# Nanobody mutations against an alkene monooxygenase effector

The target is the effector subunit of the alkene monooxygenase system from Xanthobacter autotrophicus.

Target sequence: MSNATVDDMDENLVGPVIRAGDLADAVIDAVIADNPGKEVHVIERGDYVRIHTDRDCRLTRASIEQALGRSFVLAAIEAEMSSFKGRMSSSDSEMRWYYKS

Starting nanobody, numbered sequentially: EVQLVESGGGLVQPGGSLTLSCAASGFTVSHKMMAWYRQAPGKKRELVAGIIGLGSTGYMDSVKGRFTISRDNAKNSVYLQMNSLRAEDTAVYYCARIILWSGGGILVDHWGQGTLVTVSS

A model of the two together, with the target as the first chain:
């Protein structure tokens, strides 16, 4: 059974691709919390995890810190993020991926 | 080799409690999407509970508030705590490793052998 066809059909999904590990797990929890009412799509591919939502994916420092149980500098995600889908904006408190237009 | 071995099933009276265990080998559960499914006689296998990320959980409506899924990373195990059991909870319960979790579908790449739970007077 192949995952390639499901991924290829979800053109409106946006969000990060992060190396599997504690940070990716925290991002999953944070994205669920930060995008209420949206389905969060989690797809494992090798050593990486795709964490995507429809058209607008928000990730806050507050939610990651709650997930990890410790303080966290949001920019540190870039060391483990191999890529992302959509456009990205970021600040000290929030990262956001959104649909290209 | 990936293996999932369920245990803890048995016969229990309505209103009782039971804890199912799933011992994993060949991988670590700490970063994996894991789930419990169940299959009653003559029925299709259905998702009961799932756990992803650091501990985000989801449950089918009929078990919310009664069942709790958890992971113990030190024992490389997944658990299903079942409280306030009802006759309709009678089924074979399966541990599963998930590689795709989305509203469009859930893809399981490995199943355990199952453990029977019977809720009966």
């Amino acid at each position: 059974m192949s995952n390639a066809t499901v991924d290829d059909m979800d053109e409106n999904l946006v969000g990060p691709v992060i190396r599997a590990g504690d940070l990716a797990d925290a991002v999953i929890d944070a994205v669920i919390a930060d995008n209420p009412g949206k389905e969060v799509h989690v797809i494992e591919r090798g050593d990486y995890v795709r964490i995507h939502t429809d058209r607008d994916c928000r990730l806050t420092r507050a939610s990651i810190e709650q997930a990890l149980g410790r303080s966290f500098v949001l920019a540190a995600i870039e060391a483990e993020m191999s890529s992302f889908k959509g456009r990205m904006s970021s600040s000290d408190s929030e990262m956001r991926w959104y649909y290209k237009s | 080799e990936v293996q999932l071995v369920e245990s803890g099933g048995g016969l229990v009276q309505p209103g009782g409690s039971l804890t199912l265990s799933c011992a994993a080998s060949g991988f670590t559960v700490s970063h994996k999407m894991m789930a419990w499914y169940r299959q009653a006689p003559g029925k299709k296998r259905e998702l009961v509970a799932g756990i992803i990320g650091l501990g985000s959980t989801g449950y089918m409506d009929s078990v919310k508030g009664r069942f709790t899924i958890s992971r113990d990373n030190a024992k490389n195990s997944v658990y299903l705590q079942m409280n306030s059991l009802r006759a309709e909870d009678t089924a074979v319960y399966y541990c599963a490793r998930i590689i795709l979790w989305s509203g469009g579908g859930i893809l399981v790449d490995h199943w355990g052998q199952g453990t029977l739970v019977t809720v009966s007077s």

All structures and changes in binding here come from computation, not experiment.

## Variant 1

Binder M33 rests on target V42 and E44, binder L54 meets target D25, A26, D29 and A67, and binder I99 and W101 form backbone hydrogen bonds with target E44 and V42. What do M33W, L54N, I99H and W101F do together?

Result: A large predicted loss, with no reliable pose. No single mutation can be blamed, and the starting nanobody remains the working design.

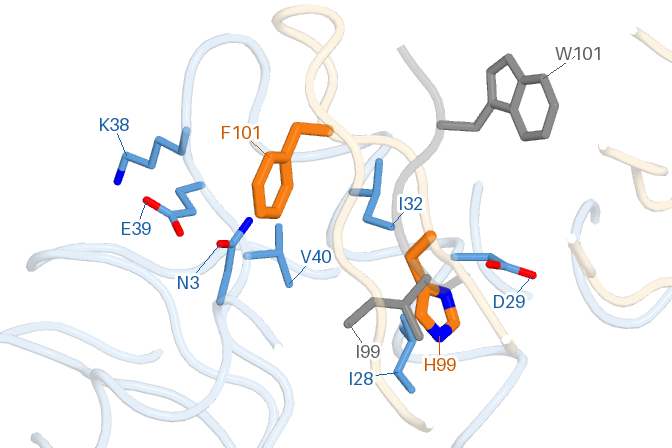
W101F and I99H near target I32, E39 and V40 (blue), with the earlier binder overlaid, old side chains gray and new ones orange. Throughout, dashed lines are the polar contacts of just the one model drawn; a bond that most other predictions lack is treated as absent in the text.

## Variant 2

Binder H31 touches target G21, D22 and D25, and binder W101 pairs with target V42. Binder G103 grazes target E39 and H41, while binder L107 has no stable contact. How do H31S, W101Y, G103L and L107P fare?

Result: They are predicted to be very harmful. The binder's placement is too uncertain for contacts to explain why.

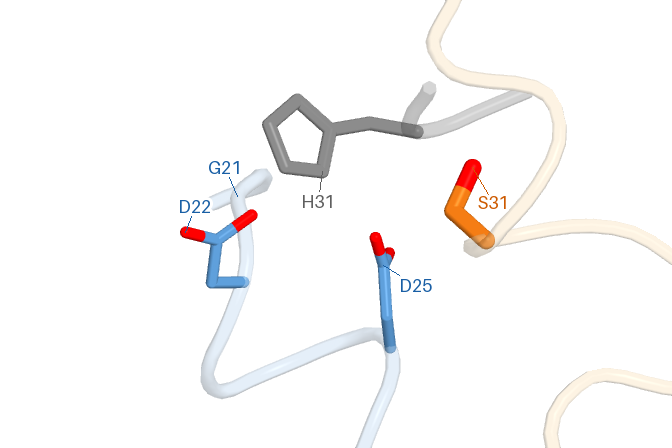
H31S beside target G21, D22 and D25.

## Variant 3

Binder H31 hydrogen-bonds to target D25, and binder L54 lies against target helix residues D25, A26 and A67. What follows from H31S and L54R?

Result: A predicted loss, without a dependable pose. Serine may cover too little surface, or arginine may suit the target's alanines poorly.

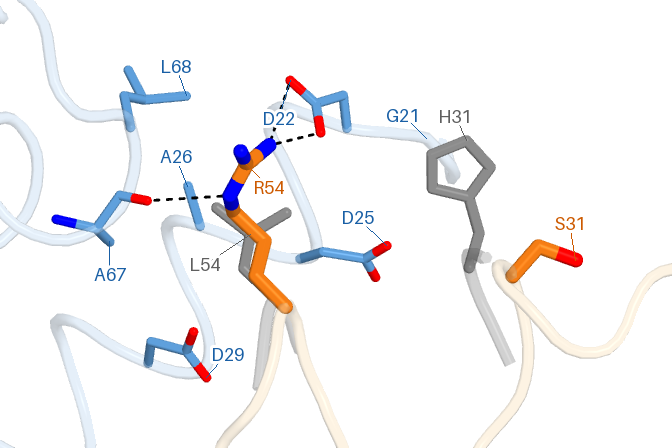
L54R and H31S with target D22, D25, A26 and A67.

## Variant 4

Binder S30 skims target D25, while binder W101 and S102 meet target V42 and H41, respectively. What happens with S30Y, W101Y and S102T?

Result: The predicted loss is large, and no trustworthy pose emerges. Each variant replacing W101 has so far fared very badly, hinting that tryptophan matters.

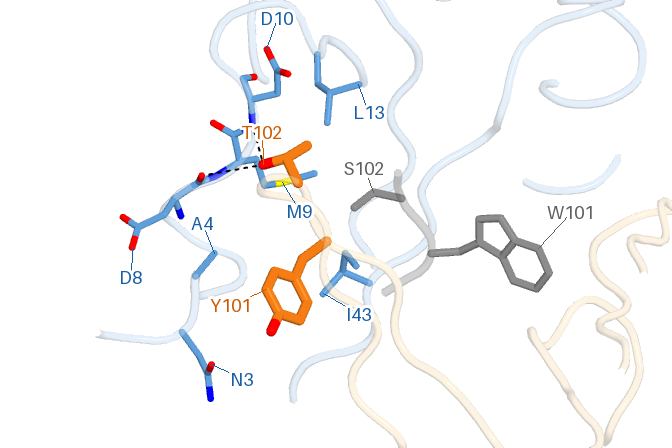
S102T and W101Y near target D8, L13 and I43, with the earlier binder overlaid.

## Variant 5

In the binder's CDR3 loop, I99 pairs with the backbone of target E44, and L100 leans on target I43. What is the effect of I99L and L100E?

Result: A slight predicted gain makes this the working design. L99 keeps the backbone bond and also packs against E44. E100 still touches I43 and adds a salt bridge to target R45. Either addition could account for the gain.

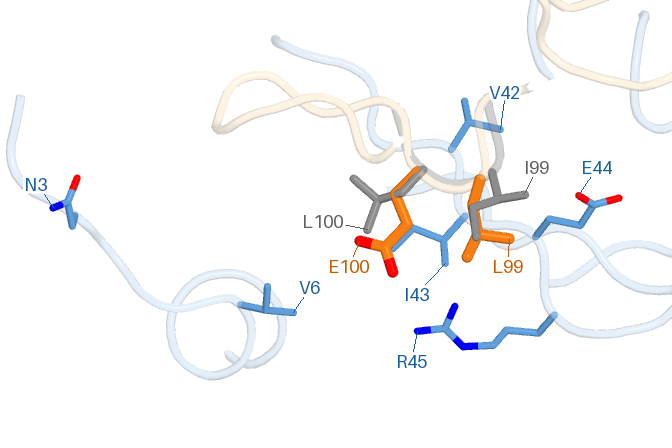
I99L and L100E alongside target I43, E44 and R45.

## Variant 6

Binder I52 sits against target I28 and I32, and binder G103 brushes target E39 and H41. Where do I52R and G103Y lead?

Result: To a large predicted loss, with the pose unresolved. Placing a charge against two isoleucines is a plausible cause, though tyrosine could also restrict the CDR3 loop.

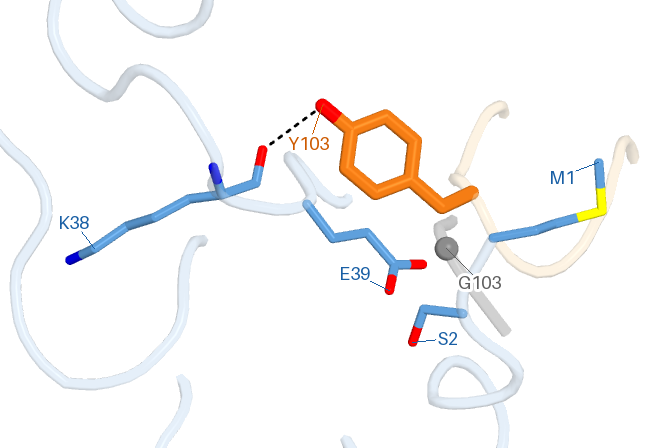
G103Y near target M1, S2, K38 and E39.

## Variant 7

Binder H31 hydrogen-bonds to target G21 and D25. Binder L99 and E100 cover target I43, E44 and R45, while binder G103 scarcely reaches target E39. What comes of H31Y, L99W, E100V and G103R?

Result: The set is predicted to be harmless but no improvement, so the working design stays. Y31 hydrogen-bonds to target D22 instead, W99 keeps the E44 backbone bond, and R103 engages target K38 and E39. V100 touches target V6 and I43 but cannot bridge to R45. Gains and losses may cancel.

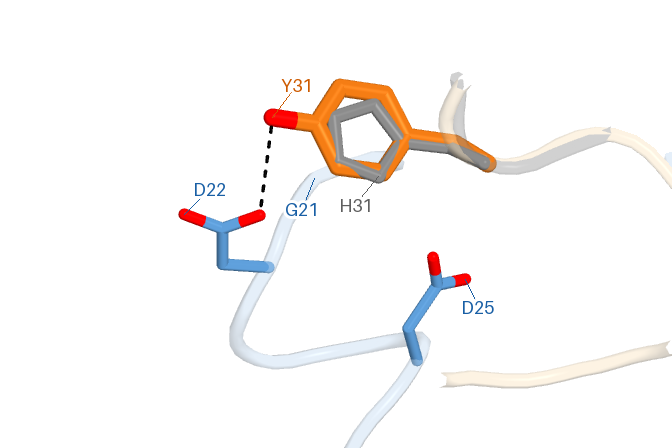
H31Y beside target G21, D22 and D25.

## Variant 8

Binder K32 forms a salt bridge with target E44, binder L54 rests on target D25, A26 and A67, and binder G55 grazes target D29. How do K32R, L54F and G55S fare?

Result: They are predicted to be very helpful, and all enter the working design. R32 keeps the salt bridge and adds packing against E44. F54 extends leucine's coverage to target D22 and L68, and the S55 backbone hydrogen-bonds to D29. The broad ring may fit these helices better, though its share of the gain is not isolated.

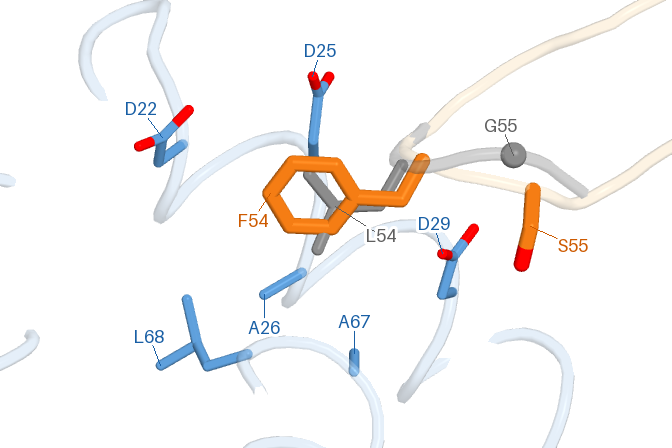
L54F and G55S with target D22, A26, D29, A67 and L68.

## Variant 9

Binder S102 touches target H41, whereas binder V29, G104 and L107 make no lasting target contact. What do V29L, S102N, G104R and L107G bring?

Result: A predicted gain, and all are carried forward. R104 forms a salt bridge with target E39, the likeliest visible contributor. N102 stays on H41, L29 and G107 still lack steady contacts, and binder L99 loses its packing against target E44.

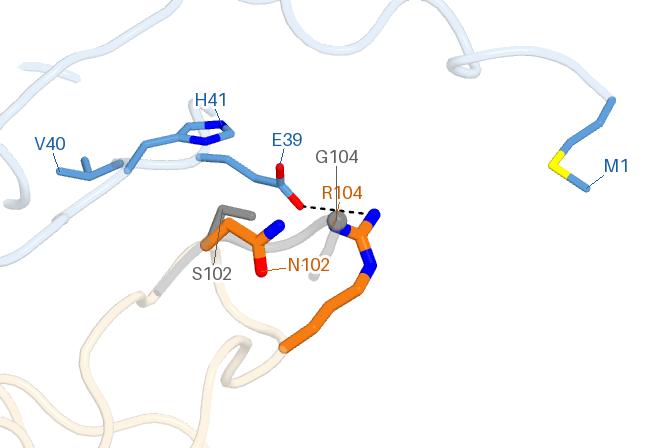
S102N and G104R near target E39, V40 and H41.

## Variant 10

Binder R32 and M33 both contact target E44, which binder I98 only brushes, and binder S55 bonds to target D29. What happens with R32F, M33R, S55Y and I98K?

Result: This combination is predicted to be very harmful and yields no reliable pose. Phenylalanine cannot keep the E44 salt bridge, which may be part of the reason.

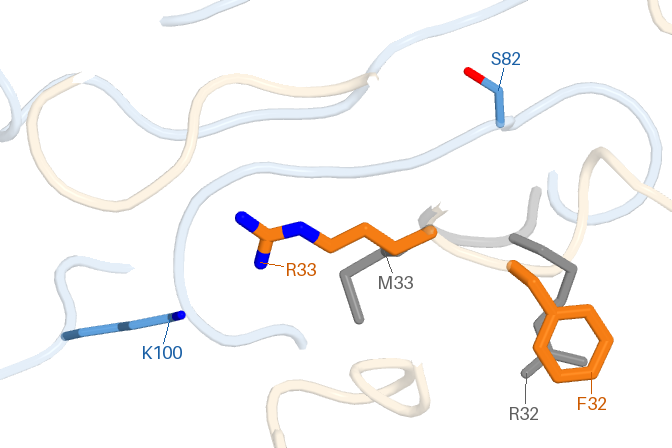
M33R and R32F near target S82 and K100, with the earlier binder overlaid.

## Variant 11

In the working design, binder E100 rests on target I43, and binder W101 pairs with the backbone of target V42. What do E100I and W101Y do?

Result: They bring a large predicted loss. The pose shifts: Y101 meets target V6 and loses the backbone bond, I100 only grazes V42, and binder H31 loses its hydrogen bond to target D25. Tryptophan may hold CDR3 in position for pairing, although it is never mutated alone.

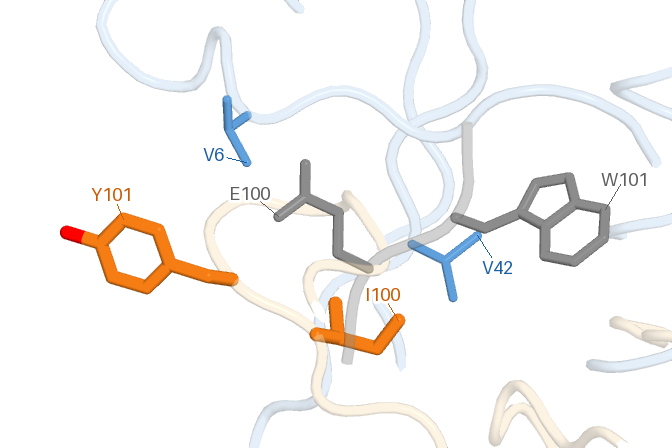
W101Y and E100I with target V6 and V42, with the earlier binder overlaid.

## Variant 12

Binder H31 and S56 hydrogen-bond to target D25 and D29, respectively. Binder F54 covers target D22, D25, A26 and A67, and binder E100 touches target I43. How do H31N, F54L, S56H and E100D compare?

Result: They are predicted to be harmful. L54 no longer reaches D22, and H56 trades the D29 bond for contact with target I32. These losses appear to outweigh N31's bonds to D22 and D25 and D100's salt bridge to target R45.

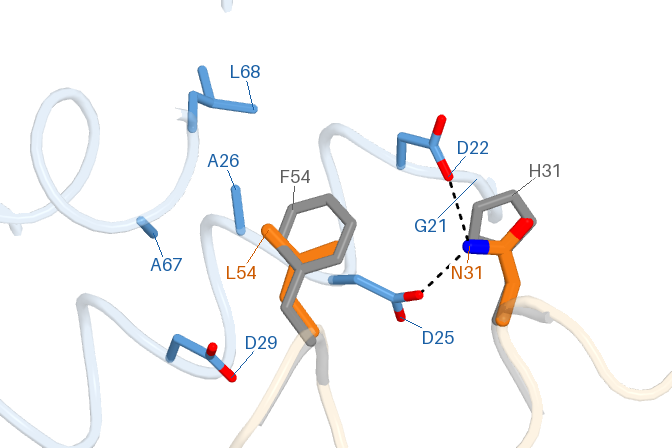
F54L and H31N with target D22, D25, A26 and A67.

## Variant 13

Binder R32 and L99 hold target E44, binder I52 lies on target I28 and I32, and binder G53 skims target D25, I28 and D29. What follows from R32K, I52L, G53S and L99T?

Result: A predicted loss. K32 keeps only the salt bridge, L52 hardly reaches the helix, and binder F54 loses target A67 and its D29 bond. T99 retains the backbone pairing, while S53 packs against D25 and I28 and bonds to D29. Looser hydrophobic packing may cost more than the new contacts return.

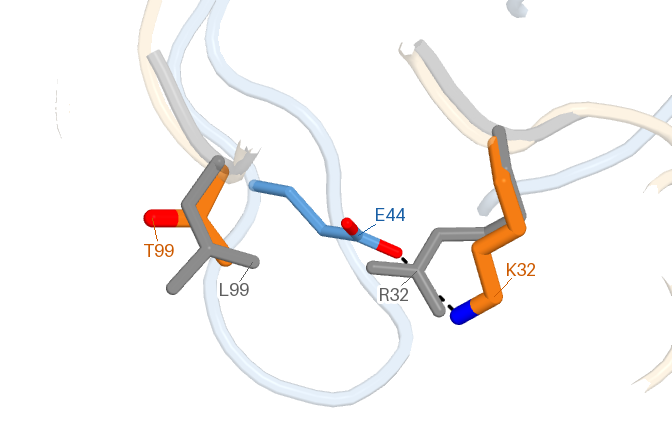
L99T and R32K beside target E44.

## Variant 14

Binder F54, S55 and S56 all hydrogen-bond to target D29, with F54 also reaching target D22. Binder L99 pairs with target E44. What is the effect of F54I, S55K, S56K and L99K?

Result: The predicted loss is large. The backbone bonds survive, but I54 misses D22, K56 touches D29 without a hydrogen bond, and binder I52 loses target I32. Added positive charge apparently cannot replace close fit, even on this acidic surface.

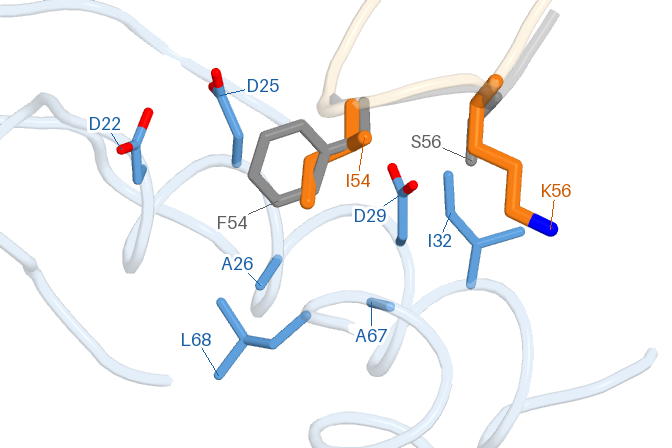
F54I and S56K with target D22, D29, I32 and A67.

## What the target wants

The best design is variant 9, a large predicted gain over the start. It carries V29L, K32R, L54F, G55S, I99L, L100E, S102N, G104R and L107G.

Final sequence: EVQLVESGGGLVQPGGSLTLSCAASGFTLSHRMMAWYRQAPGKKRELVAGIIGFSSTGYMDSVKGRFTISRDNAKNSVYLQMNSLRAEDTAVYYCARILEWNGRGIGVDHWGQGTLVTVSS

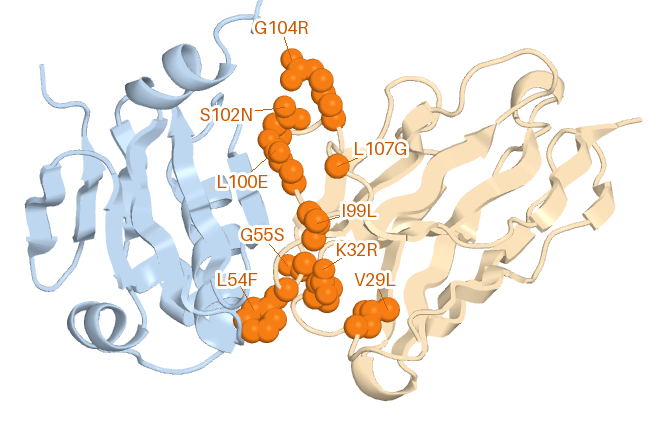
The final complex, with the target pale blue, the binder pale orange and mutated side chains as orange spheres.

Against the target's helices, the predictions favor a ring at binder position 31, isoleucine at 52, phenylalanine at 54, and small serines at 55 and 56 bonding to target D29.

Along the target's strand, they favor backbone pairing through binder positions 99 and 101. Several side chains preserve it at 99, whereas every variant lacking W101 fares far worse. Binder R32 and R104 complement target E44 and E39, while binder M33, E100 and N102 supply packing.

The predictions argue against replacing W101, putting charge at binder 52 or 54, or crowding 55 and 56 with large side chains. Because the mutations always come in groups, these preferences remain inferences.